# Designing a minibinder against a strand and helix of a DUF3090 family protein

The site on this DUF3090 family protein from an Acidimicrobiaceae bacterium posed two chemical demands. A β-strand offered backbone groups that needed hydrogen-bond partners, while the helix beside it presented a mixture of hydrophobic, polar and acidic side chains. A binder had to pair with the first while fitting against the second.

Target sequence: MGESYEFPSVAWVTVGAVGEPGNRVFLLQANHLGETVTIKVEKLQVSSLVEYLKGLLERLPRPGHLPEDRDLEPPFEPKWAAGRIGIAVDPATEIIEIELEELSEDEEDRGRVLIGVDKEQAAYLTIEGTRLVQSGRPPCPLCGYPLDSRGHVCPKTNGNSAPII

Starting minibinder, 88 residues: QRRLDLDLDIINDDGDVLSKTVTVTVPLSPESQDYVFIFNLRDNDGTDVIFVVVNVSVDADGDVVAVARVVGSEKGYRRARVTKIVDQ

All structures and outcomes here were computed, and none was measured in an assay.

In the starting model, the binder's third strand made backbone hydrogen bonds to target Gly83, Ile85 and Ile87. Its fourth and fifth strands reached the helix, where binder Arg69 formed a salt bridge with target Glu51. Each trial was built on, and compared with, the best design so far, called the baseline.

## Trial 1: Phe37Trp/Phe51Asp

Binder Phe37, on the third strand, lay against target Gly86, while Phe51, on the fourth, covered target Glu42, Leu44 and Gln45. With the binder carrying Phe37Trp/Phe51Asp, predicted affinity fell sharply. No reliable bound arrangement emerged. Aspartate may have been repelled by Glu42, or tryptophan may have crowded the target strand, but the two effects could not be separated.

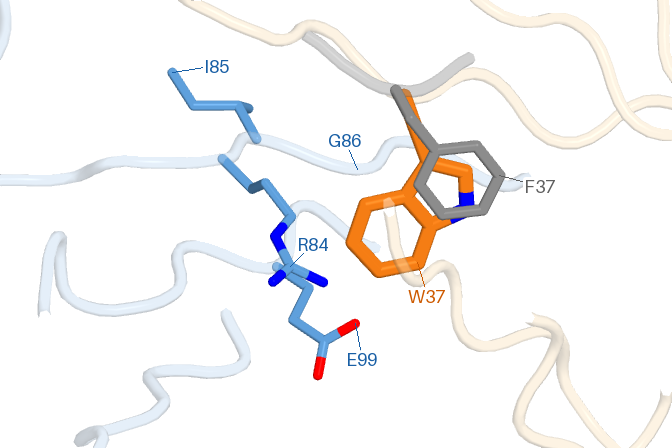
Phe37Trp is shown with the old side chain in gray, the new one in orange, and target Arg84, Ile85, Gly86 and Glu99 in blue. Here and below, any dashes link polar atoms that lie close in one sampled model; the text follows the consensus of the predictions, so the two can differ.

## Trial 2: Ile38Val

Binder Ile38 paired its backbone with target Ile85 and nestled against that residue and Gln45, Ser48 and Leu49 of the helix. When Ile38Val was introduced into the baseline, modelled binding declined steeply, and the binder could not be placed with confidence. Valine is only one carbon smaller, which suggested that the space between strand and helix needed close filling.

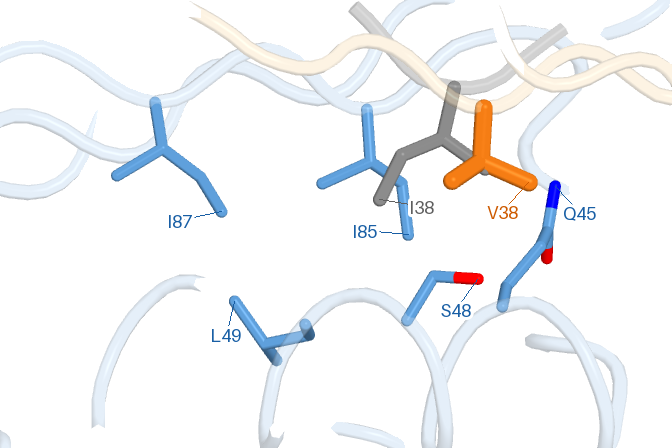
Ile38Val is shown with target Gln45, Ser48, Leu49, Ile85 and Ile87.

## Trial 3: Asn40Arg

Further along the third strand, binder Asn40 hydrogen-bonded to target Gln45 and the backbone of Ala82, and both touched and paired with Gly83. The complex bearing Asn40Arg was predicted to be far tighter, and this design became the baseline.

Arginine gave up the bonds to Gln45 and Ala82 but kept the Gly83 contacts, lay against target Glu42 and Leu103, and formed a salt bridge with Glu42. Binder Thr23 also gained a backbone hydrogen bond to target Arg84. The long side chain probably suited this spot by offering both hydrocarbon surface and a positive charge within reach of the acid.

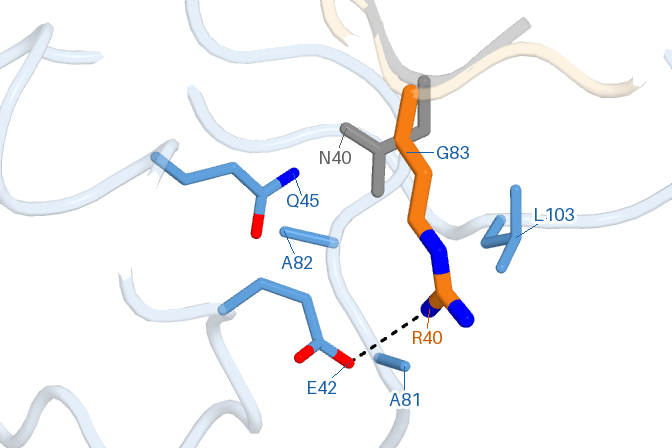
Asn40Arg is shown with target Glu42, Gln45, Ala81, Ala82, Gly83 and Leu103.

## Trial 4: Arg3Gln/Phe51Trp

Binder Arg3, on the first strand, only grazed target Glu107, whereas Phe51 rested on target Glu42, Leu44 and Gln45. The Arg3Gln/Phe51Trp variant's computed affinity sank far below the baseline, leaving no dependable model of the complex. The bulkier ring was the likelier cause, given its place in the interface, although neither change was tested alone.

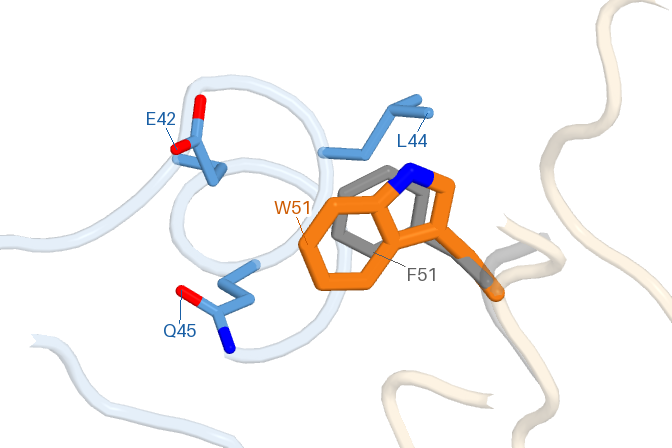
Phe51Trp is shown with target Glu42, Leu44 and Gln45.

## Trial 5: Val36Phe

Binder Val36, on the third strand, touched target Tyr52 and Ile87 and paired with the Ile87 backbone. With Val36Phe in the binder, predicted affinity rose, and the change was carried forward. Phenylalanine kept the same partners and hydrogen bond. Its broad aromatic ring presumably covered this hydrophobic patch more fully.

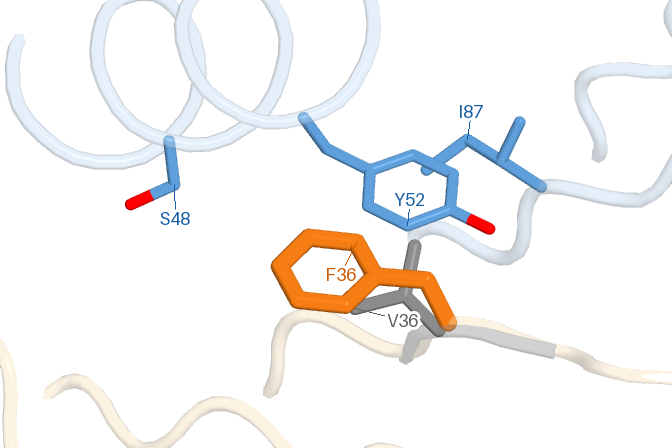
Val36Phe is shown with target Ser48, Tyr52 and Ile87.

## Trial 6: Phe36Ile/Phe51Tyr

Binder Phe36 now sat against target Tyr52 and Ile87, and Phe51 against target Glu42, Leu44 and Gln45. When Phe36Ile/Phe51Tyr entered the baseline, computed binding declined greatly. Both replacements kept those neighbours, but binder Ile38 lost contact with target Gln45. Removing one ring, adding a hydroxyl to the other, or both may have disturbed the fit along the helix.

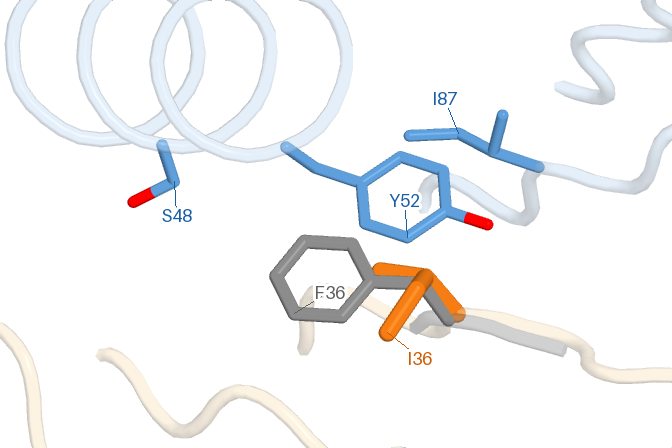
Phe36Ile is shown with target Ser48, Tyr52 and Ile87.

## Trial 7: Tyr35Met/Phe51Trp

Binder Tyr35, on the third strand, leaned on target Ala88, while Phe51 met target Glu42, Leu44 and Gln45. The complex bearing Tyr35Met/Phe51Trp was expected to be much looser than the baseline complex.

Both positions retained their partners. Binder Asp34 gained a salt bridge to target Arg59, and binder Phe36 reached target Ser48, but binder Arg40 lost its packing and salt bridge with Glu42. Tryptophan, which also touched Glu42, may have displaced the arginine, though methionine could not be excluded as a cause.

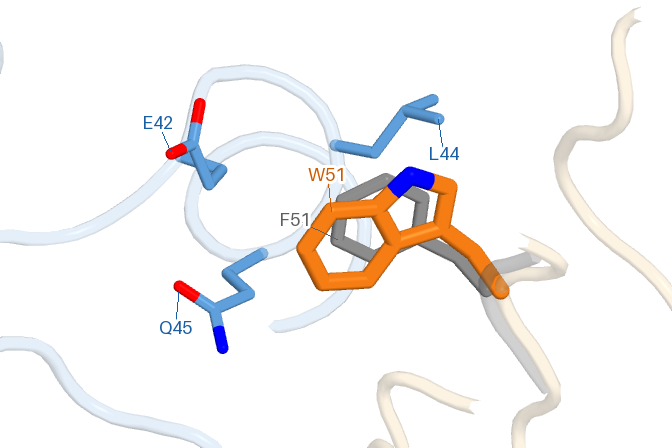
Phe51Trp is shown beside target Glu42, Leu44 and Gln45.

## Trial 8: Gln33Phe/Val71Leu

Binder Gln33, on the third strand, contacted Pro91 in a target loop, and Val71, on the fifth, brushed target Leu44 and Ser48. The Gln33Phe/Val71Leu variant's predicted affinity dropped far below the baseline. Its placement was too uncertain for contacts to explain the loss.

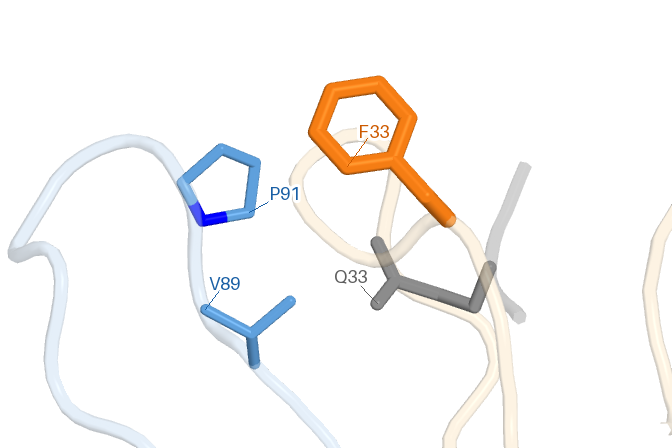
Gln33Phe is shown with target Val89 and Pro91.

## Trial 9: Val71Leu

Binder Val71, with its light touch on target Leu44 and Ser48, was next changed alone. With the binder carrying Val71Leu, modelled affinity fell sharply. Leucine settled against Ser48, while binder Thr23 lost its hydrogen bond to target Arg84. The extra bulk may have wedged the binder's sheet away from its preferred position. This change could have accounted for the preceding loss, leaving the effect of Gln33Phe unknown.

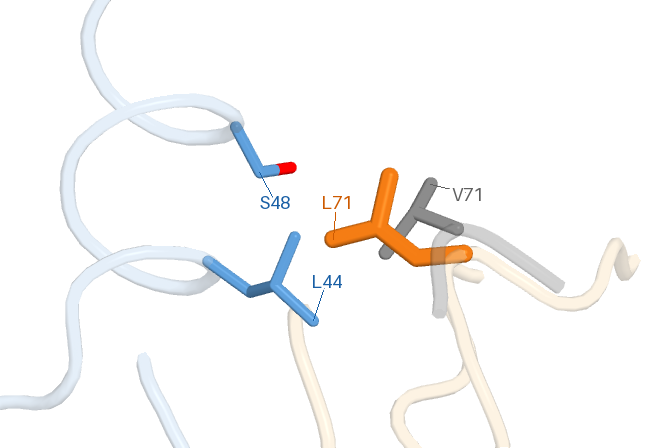
Val71Leu is shown with target Leu44 and Ser48.

## Trial 10: Glu74Lys

Glu74 occupied a binder loop with no persistent target contact. When Glu74Lys was introduced, predicted binding held about steady, and the baseline was retained. Lysine found no lasting partner either, so the charge reversal was probably too remote to matter.

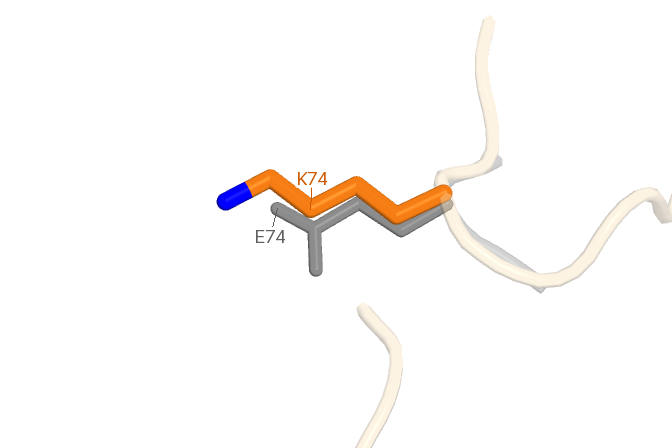
Glu74Lys is shown with no target residue near enough to draw.

## Trial 11: Val24Ile/Asp34Glu

Binder Val24, on the second strand, skimmed target Arg84, and Asp34, on the third, skimmed target Ile87 and Ala88. The complex bearing Val24Ile/Asp34Glu was computed to be tighter, and both changes joined the baseline. Each added a carbon while preserving chemical character and the same faint contacts. The contacts did not explain the gain, and neither change could be credited separately.

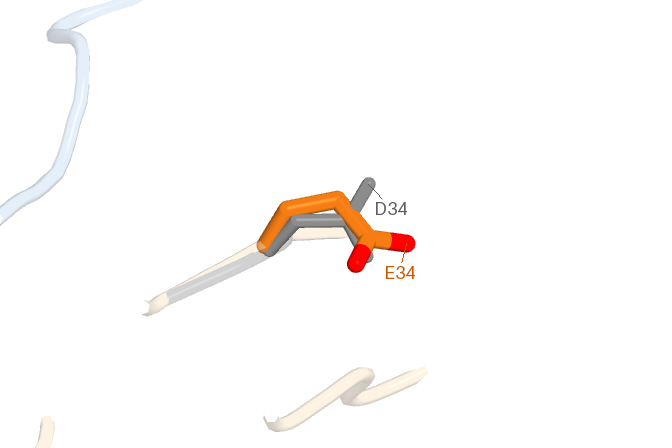
Asp34Glu is shown with no target residue near enough to draw.

## Trial 12: Phe36Ile

Binder Phe36 still covered target Tyr52 and Ile87. The Phe36Ile variant's predicted affinity sank below the baseline. Isoleucine preserved both contacts and the backbone pairing but, like valine, apparently fitted the patch less well than a flat ring. The loss was smaller than in trial 6, hinting that Phe51Tyr had contributed there, although the baselines differed.

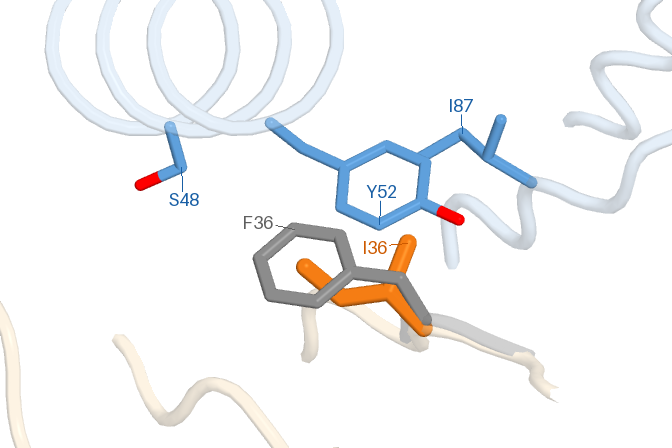
Phe36Ile is shown beside target Ser48, Tyr52 and Ile87.

## Trial 13: Gln33Ile

Binder Gln33 rested against target Pro91. With Gln33Ile in the binder, computed affinity fell. Isoleucine made no consistent target contact, perhaps because its shorter, branched side chain lacked glutamine's reach.

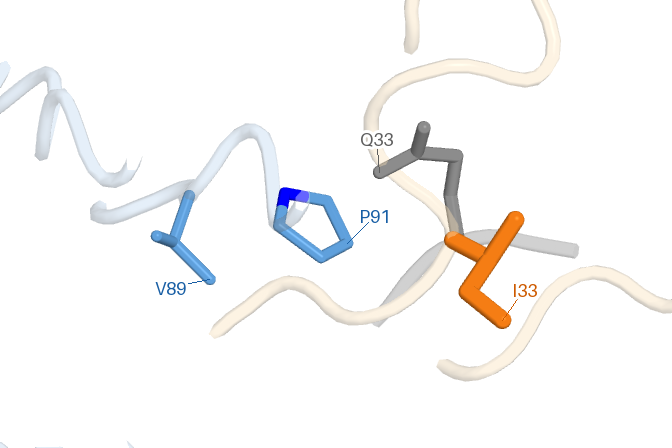
Gln33Ile is shown with target Val89 and Pro91.

## Trial 14: Glu34Trp

Binder Glu34 made only glancing contact with target Ile87 and Ala88. When Glu34Trp was introduced, predicted binding declined steeply. Tryptophan scarcely reached target Tyr52. Binder Phe36 gained contact with target Ser48, but binder Thr23 lost its bond to target Arg84, and binder Gln33 left target Pro91. The large ring may have shifted the binder while providing little packing of its own.

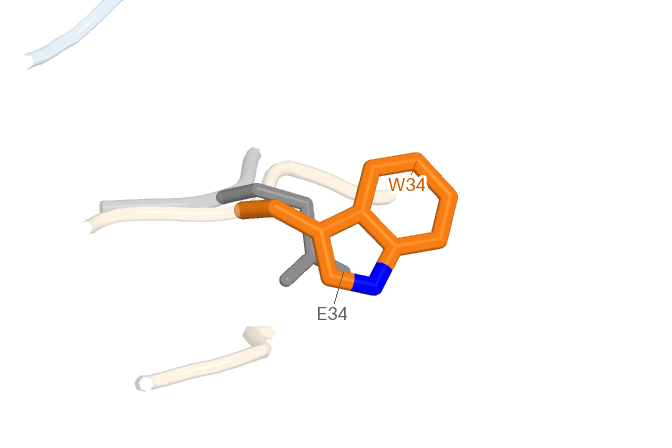
Glu34Trp is shown with no target residue near enough to draw.

## Trial 15: Tyr35Phe

Binder Tyr35 lay on target Ala88. The complex bearing Tyr35Phe was predicted to be about as tight as the baseline complex, and tyrosine was kept. Phenylalanine maintained the Ala88 contact, although binder Gln33 lost touch with target Pro91. The hydroxyl therefore seemed dispensable, and losing the Pro91 contact was apparently not always costly.

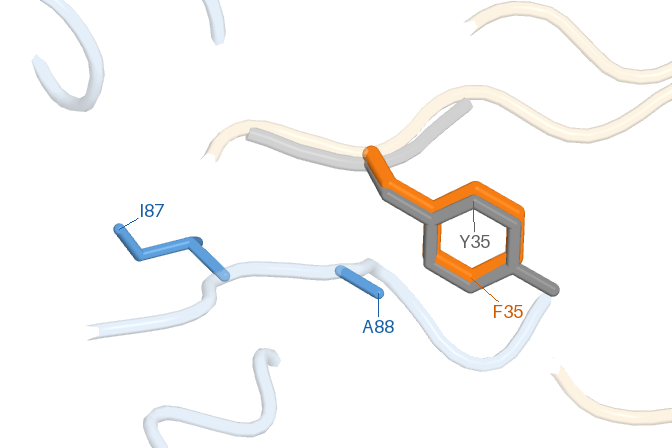
Tyr35Phe is shown with target Ile87 and Ala88.

## Val24Ile/Asp34Glu/Val36Phe/Asn40Arg

The best design was the one from trial 11. It carried these four changes, had a confidently modelled interface, and was predicted to bind far better than the starting design.

Final sequence: QRRLDLDLDIINDDGDVLSKTVTITVPLSPESQEYFFIFRLRDNDGTDVIFVVVNVSVDADGDVVAVARVVGSEKGYRRARVTKIVDQ

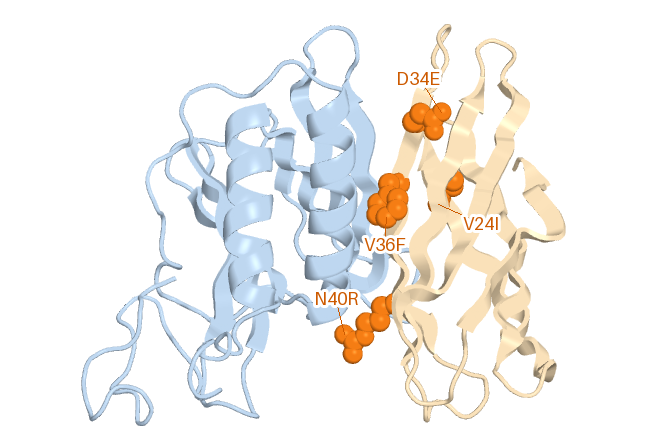
The final complex is shown with the target in pale blue, the binder in pale orange, and side chains that differ from the start as orange spheres.

The predictions favored a binder whose third strand paired with target Gly83, Ile85 and Ile87. Along it, they preferred an aromatic ring at position 36 against target Tyr52, isoleucine's full bulk at 38 beside the helix, and long, positive arginine at 40 near target Glu42. Binder Phe37 and Phe39 covered the target strand, Thr23 bonded to target Arg84, and Arg69 paired with target Glu51, though none of these was tested alone. Toward the margins, the models favored glutamine over isoleucine at binder position 33, either tyrosine or phenylalanine at 35, and Ile24 together with Glu34.

The predictions argued against shortening binder Ile38, enlarging Val71 to leucine, or placing tryptophan at 34. They also supported keeping binder Phe51, since every design that replaced it fared far worse, although always alongside a second change.